# Mutating a nanobody against a Lactobacillus HTH domain-containing protein

The target was an HTH domain-containing protein from Lactobacillus.

Target sequence: MLNTEQKLNKTELATALHVSQTTLWRAIKENKKKAKKYNLHRCPEHATYSTGRKYFYAREMEIWLDEISNFVPDK

Starting nanobody (VHH), numbered sequentially along the chain: QVQLVESGGGLVQPGGSLRLSCAASRSPISGYRVGWYRQAPGKERESVASHSQLGRTNYADSVKGRFTISRDNAKNTVYLQMNSLKPEDTAVYYCTTSRFGEKPTSWGQGTQVTVSS

Here is the predicted structure of the unmutated complex.
Amino acid sequence: MLNTEQKLNKTELATALHVSQTTLWRAIKENKKKAKKYNLHRCPEHATYSTGRKYFYAREMEIWLDEISNFVPDK
Amino acid sequence: QVQLVESGGGLVQPGGSLRLSCAASRSPISGYRVGWYRQAPGKERESVASHSQLGRTNYADSVKGRFTISRDNAKNTVYLQMNSLKPEDTAVYYCTTSRFGEKPTSWGQGTQVTVSS
């Protein structure tokens, strides 16, 4: 199945989500830390080649940001 | 911090409809997930509906097919269309915003919805 979403760089991703770059990267950083601590899904970053620039799809990034943010550890 | 003011609540008969509005100020809502919570007397607040920045919606099972959340970023306003209302929908309804995820960072003061014969 072809992915019809645009490949976005980090600036374009922030624009697509209607947030500042600072807000976006702080949220990504915090969510990566939480995902690692609790063994949750990793940030869906993509690369054209192994050392290439990262690109993102807005819908899956929004879903991941929400999923990790919503996770509440057991009491 | 986003400031939120709800309106449109009231008394309605079972099977009736209401449309709630939430006027936002101090910040654009375009960068926020917006949502509605409700609290019935003696019960905990519960999430009713949410609408993400990219338009993804989620609904509590008890309201699916009856309630519709929407937003108008240009008017800085959130809506909840409530159809086929039941007595168990009686509650104070709160408009909310969150950045990422469902946990609200801002709340309105609430609007009362009462569904009674």

All structures and binding effects described here were computed, and none was measured.

## Trial 1: G31I

G31I, in CDR1, was predicted to weaken binding greatly. The binder's Gly31 had only grazed the target's Leu17, His18 and Val19, and with isoleucine there the nanobody could not be placed reliably. A branched side chain may have crowded this spot or restricted the loop. The starting sequence remained the working design.

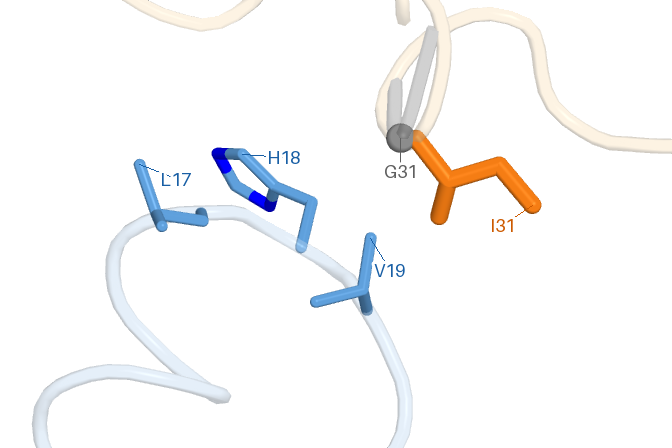
G31I laid onto the earlier pose, with the old side chain in gray, the new one in orange, and target Leu17, His18 and Val19 in blue. Throughout, dashed lines are the polar contacts of just the one model drawn; the text counts only contacts that most of the models share.

## Trial 2: R99I

R99I, in CDR3, was predicted to strengthen binding. Arg99 had rested against the target's Val19 and Thr23 without forming a salt bridge, and Ile99 kept the Thr23 contact. A compact hydrophobic side chain probably suited this uncharged patch better than a long, charged one. The mutation entered the working design.

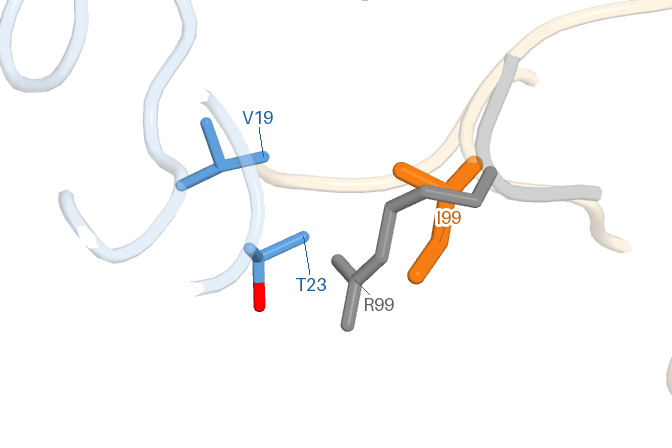
R99I beside target Val19 and Thr23.

## Trial 3: G31I

G31I, now combined with Ile99, was computed to be strongly unfavorable. Ile31 only brushed the target's His18 and Val19, much as glycine had. Meanwhile, the binder's Ser30, Arg56 and Phe100 lost their packing against target His18, Arg59 and Leu17, respectively. The added bulk seemed to disturb the interface without supplying useful contact, and it was dropped.

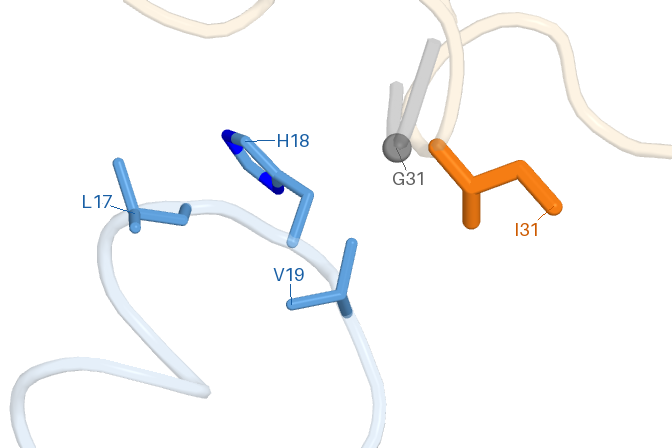
G31I near target Leu17, His18 and Val19.

## Trial 4: G101S

With G101S in CDR3, predicted binding was much weaker. The backbone of Gly101 had hydrogen-bonded to the target's Asp66. Ser101 bonded to target Asn70 instead, and the binder's Phe100 gained a backbone hydrogen bond to target Ser69. In this pose, the new bonds apparently did not make up for the one to Asp66. Glycine stayed.

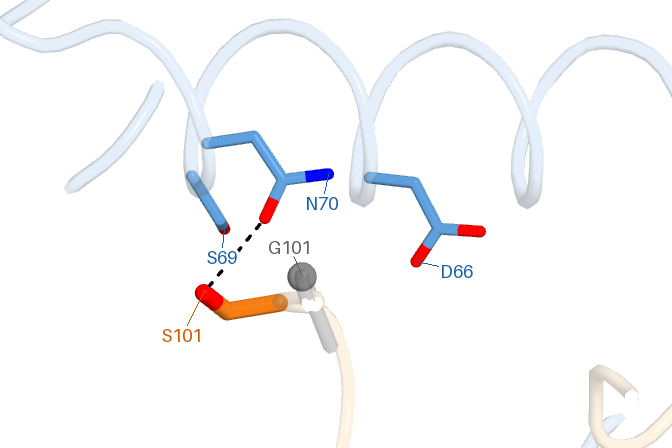
G101S with target Asp66, Ser69 and Asn70.

## Trial 5: R56K

The CDR2 mutation R56K was predicted to be highly deleterious. Arg56 had formed salt bridges with the target's Glu62 and Asp66 while lying against its Arg59, Glu62 and Ile63. Lys56 retained only a marginal contact with Glu62. Positive charge alone seemed insufficient, perhaps because arginine's broad guanidinium group can span neighboring carboxylates more readily than lysine's amine. Arg56 was kept.

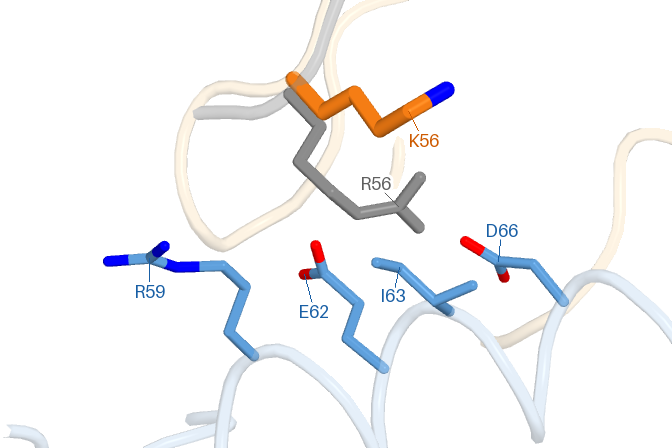
R56K with target Arg59, Glu62, Ile63 and Asp66.

## Trial 6: L54I

The variant carrying L54I in CDR2 was expected to be a weaker binder. Like leucine, Ile54 packed against the target's Leu17 and Glu62 and made a backbone hydrogen bond to Glu62, but it touched target Arg59 in place of Ala58. The binder's Ser30 also lost its packing against target His18. Branching closer to the backbone may have altered the fit, and leucine was retained.

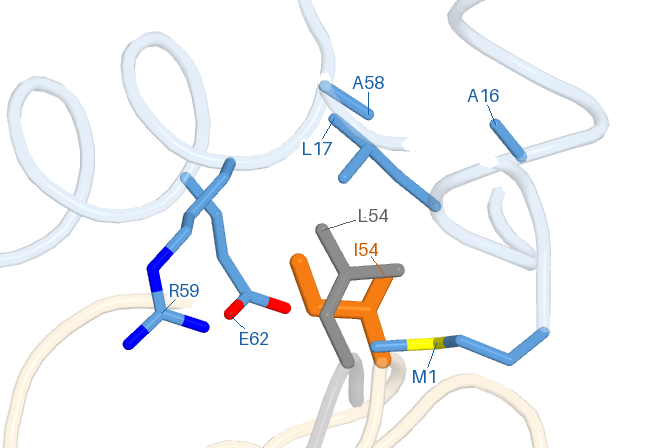
L54I among target residues including Leu17, Ala58, Arg59 and Glu62.

## Trial 7: G101A

G101A was predicted to weaken binding sharply. Whereas Gly101 had made a backbone hydrogen bond to the target's Asp66, the alanine variant gave no dependable model of the complex. That a methyl group mattered so much suggested tight space, or a backbone shape favoring glycine, in this pose. The working design was unchanged.

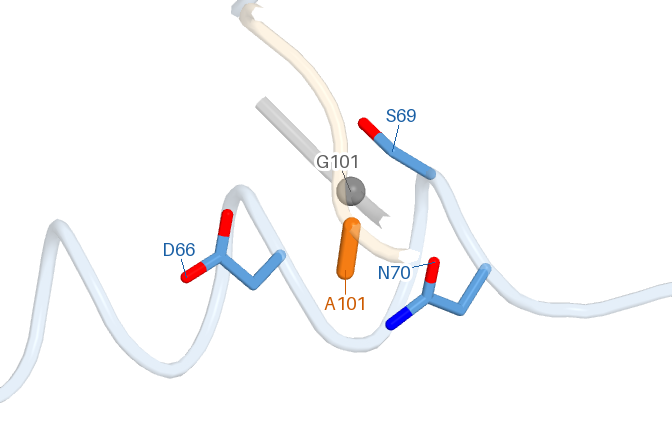
G101A laid onto the earlier pose, with target Asp66, Ser69 and Asn70.

## Trial 8: G101L

G101L was computed to be very unfavorable. Leu101 reached the target's hydrophobic Ala27 and Leu65 but gave up the backbone bond to Asp66. The binder's Gln53 exchanged its backbone bond to target Glu62 for contacts with Leu17 and His18, while binder Ser30 and Leu54 lost their packing against His18 and Leu17, respectively. The new hydrophobic contact apparently cost too much elsewhere, and the mutation was discarded.

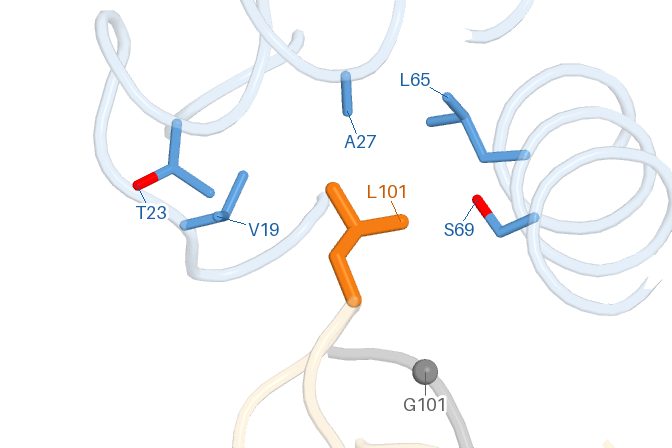
G101L with the old binder laid onto the new pose, near target Val19, Thr23, Ala27, Leu65 and Ser69.

## Trial 9: L54R

Predicted binding was far weaker with L54R. Leu54 had nestled against the target's Leu17, Ala58 and Glu62, and the arginine variant had no trustworthy placement. A long, charged side chain was probably a poor match for this partly hydrophobic site, despite the nearby glutamate. Leucine stayed.

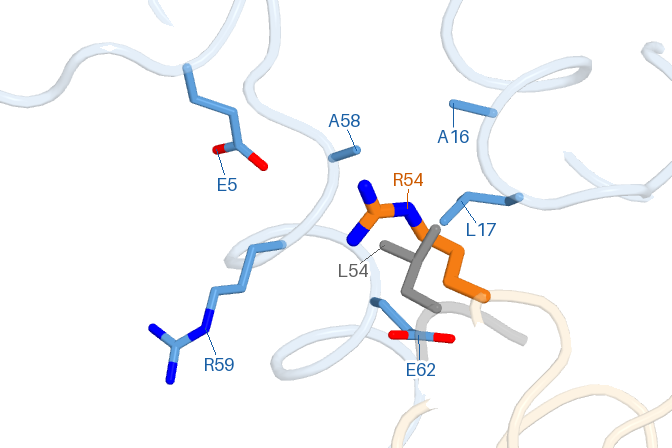
L54R among target residues including Leu17, Ala58, Arg59 and Glu62.

## Trial 10: Q53R

Q53R, in CDR2, was predicted to be beneficial. Gln53 had offered a backbone hydrogen bond to the target's Glu62. Arg53 packed against Glu62 and formed a salt bridge with it, hydrogen-bonded to the backbone of target Leu17, and used its own backbone to bond to target Asp66.

The nanobody also shifted on the target. Its Ser52 moved from target Glu62 to Asp66 and Asn70, and its Leu54 gained contact with target Ile63. Binder Arg33 lost its salt bridge to Asp66, and binder Ser30 left target His18. The new charge pair plausibly helped, although its effect could not be separated from the rearrangement. Q53R joined R99I in the working design.

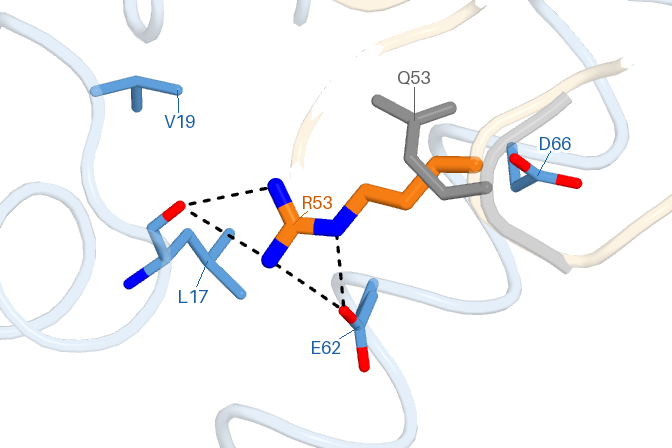
Q53R with the old binder laid onto the new pose, near target Leu17, Val19, Glu62 and Asp66.

## Trial 11: R56Y

R56Y was predicted to weaken binding substantially. In the shifted pose, Arg56 had lain along the target's Asp66, Glu67 and Asn70, with a salt bridge to Asp66. Tyr56 scarcely reached Asp66, although the binder's Arg33 gained a hydrogen bond to Asn70. A neutral ring presumably could not replace arginine on this acidic surface, so Arg56 remained.

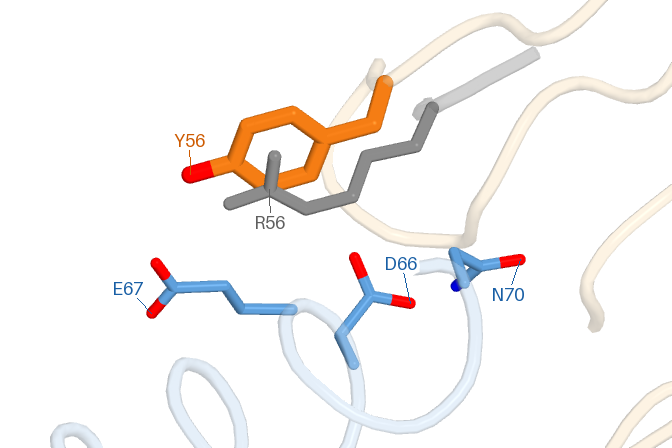
R56Y beside target Asp66, Glu67 and Asn70.

## Trial 12: L54Y

L54Y was expected to give a much weaker binder. Leu54 now sat against the target's Glu62, Ile63 and Asp66, with a backbone hydrogen bond to Asp66. With tyrosine, the arrangement of the complex was too uncertain to interpret. The ring may have been too large to lie against this helix, and it was not carried forward.

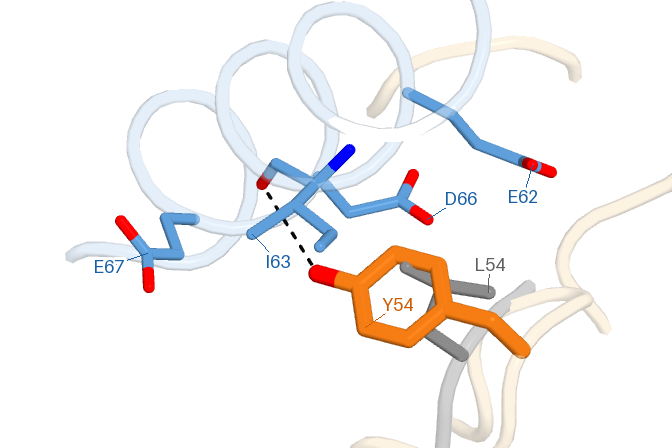
L54Y with target Glu62, Ile63, Asp66 and Glu67.

## Trial 13: G101S

G101S, this time in the design carrying Arg53, was predicted to strengthen binding. Since the shift, Gly101 had only skimmed the target's Ser69, whereas Ser101 hydrogen-bonded to target Glu30. The binder's Phe100 gained a backbone bond to target Asn31 and traded packing against Val19 for Asp66, and binder Arg33 bonded to target Asn70. Binder Arg56 lost its packing against Asp66 but kept the salt bridge, and binder Glu102 lost its salt bridge to target Arg26.

The same mutation had been strongly unfavorable in trial 4. The likely difference was that position 101 no longer had a bond to Asp66 to lose, and a hydroxyl there could now reach Glu30. Ser101 entered the working design.

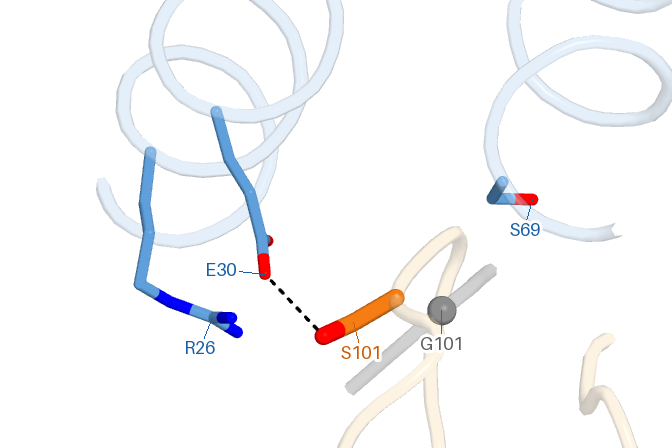
G101S with target Arg26, Glu30 and Ser69.

## Trial 14: F100H

F100H, in CDR3, was computed to be highly unfavorable. Phe100 had packed against the target's Leu65 and Asp66, with its backbone bonded to Asn31. No reliable complex emerged with histidine, whose smaller, more polar ring probably could not reproduce the hydrophobic contact with Leu65. Phenylalanine was kept.

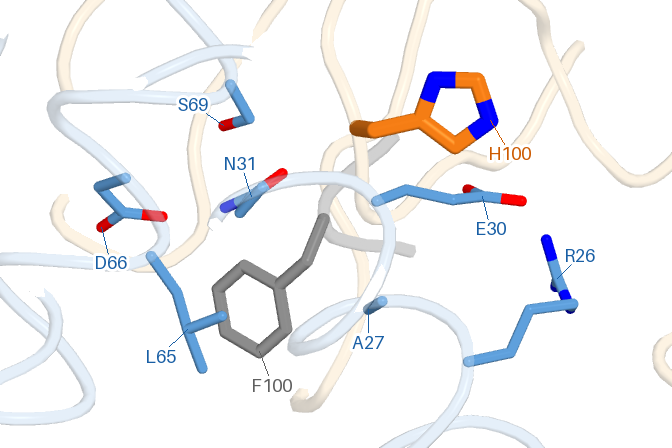
F100H among target residues including Ala27, Asn31, Leu65 and Asp66.

## Trial 15: L54D

With L54D, predicted binding was much weaker. Leu54 had contacted the target's Glu62, Ile63 and Asp66, while the aspartate variant could not be positioned with any certainty. The mutation removed hydrophobic surface and would have put a negative charge beside acidic residues, making repulsion a plausible cause. It was dropped.

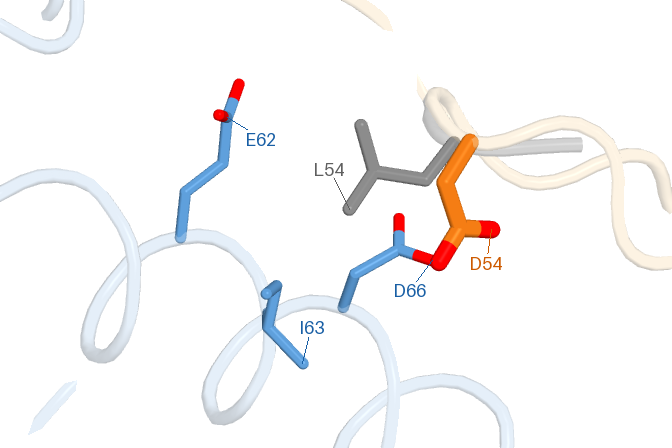
L54D laid onto the earlier pose, with target Glu62, Ile63 and Asp66.

## Trial 16: I99T

I99T was predicted to be strongly deleterious. Thr99 touched the target's Val19 and Thr23, as Ile99 had. The binder's Arg33 even gained a hydrogen bond to the backbone of target Ser69, and its Glu102 gained packing against target Lys34. The contacts did not explain the result, though threonine's lower hydrophobicity may have mattered. Isoleucine stayed.

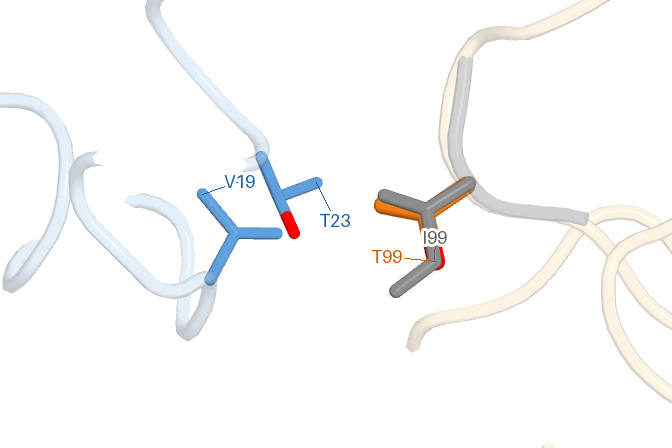
I99T beside target Val19 and Thr23.

## Trial 17: L54F

The L54F variant was expected to be a far weaker binder. Phe54 preserved leucine's packing against the target's Glu62, Ile63 and Asp66 but lost the backbone hydrogen bond to Asp66. The binder's Ser52 and Arg53 also lost their bonds to Asp66, and Ser52 came away from target Asn70. The larger ring seemed to hold CDR2 off its polar partners, and leucine was retained.

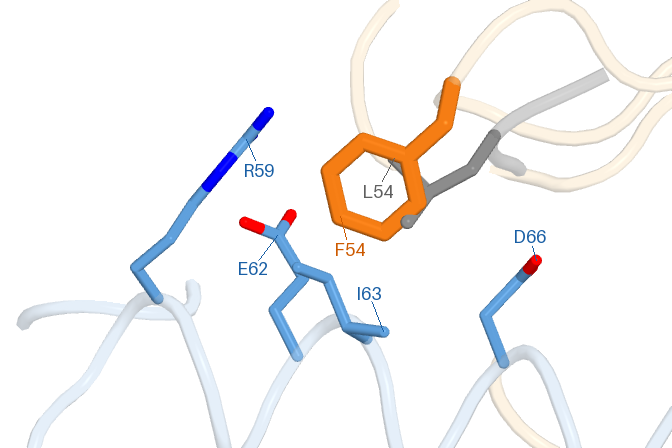
L54F with target Arg59, Glu62, Ile63 and Asp66.

## Trial 18: R53F

R53F was predicted to weaken binding severely. Arg53 had linked the target's Leu17 backbone, Glu62 and Asp66, and the phenylalanine variant yielded no credible placement. A phenyl ring can supply neither a salt bridge nor a conventional hydrogen bond, which probably accounted for the loss. Arg53 remained.

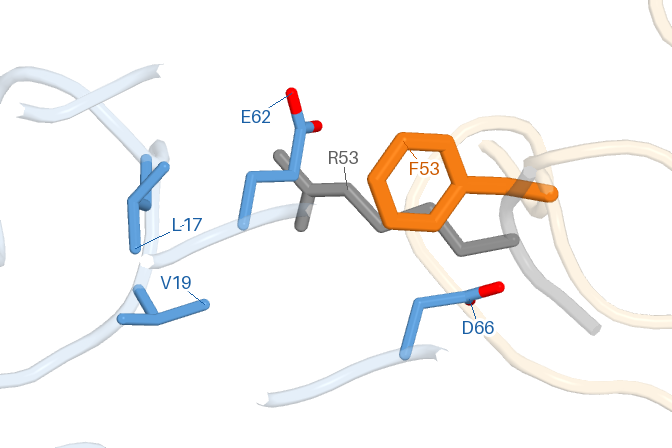
R53F laid onto the earlier pose, with target Leu17, Val19, Glu62 and Asp66.

## The final design and what the predictions favored

The best design carried R99I, Q53R and G101S. Its predicted binding was far stronger than that of the starting nanobody, and its interface was modelled with confidence.

Final sequence: QVQLVESGGGLVQPGGSLRLSCAASRSPISGYRVGWYRQAPGKERESVASHSRLGRTNYADSVKGRFTISRDNAKNTVYLQMNSLKPEDTAVYYCTTSIFSEKPTSWGQGTQVTVSS

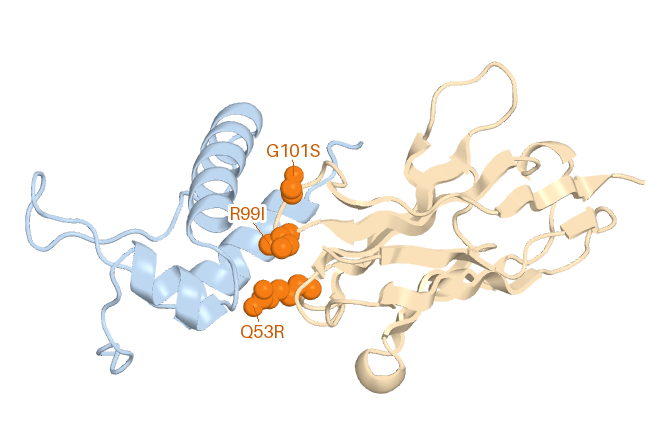
The final complex, with the target in pale blue, the binder in pale orange, and the side chains changed by Q53R, R99I and G101S as orange spheres.

The predictions favored a positively charged CDR2 against the target's acidic helix. Arginines at binder positions 53 and 56 paired with target Glu62 and Asp66, respectively, while Ser52 and the backbones of Arg53 and Leu54 hydrogen-bonded to Asp66. At position 54, leucine was preferred to every replacement tried, whether beta-branched, aromatic or charged. Binder Arg33 and Asn58 added hydrogen bonds to target Asn70, although neither was varied.

In CDR3, the predictions favored hydrophobic side chains at positions 99 and 100: isoleucine against target Val19 and Thr23, and phenylalanine against target Leu65. Polar contacts lay beside them, from binder Ser101 to target Glu30 and from binder Glu102 to target Lys34. Serine at 101 was favorable only in the pose that came with Arg53; before that shift, glycine was preferred to serine, alanine and leucine.

The predictions argued against isoleucine in place of the binder's Gly31, more polar residues at 99 or 100, aromatic replacements for the CDR2 arginines, and even lysine at 56.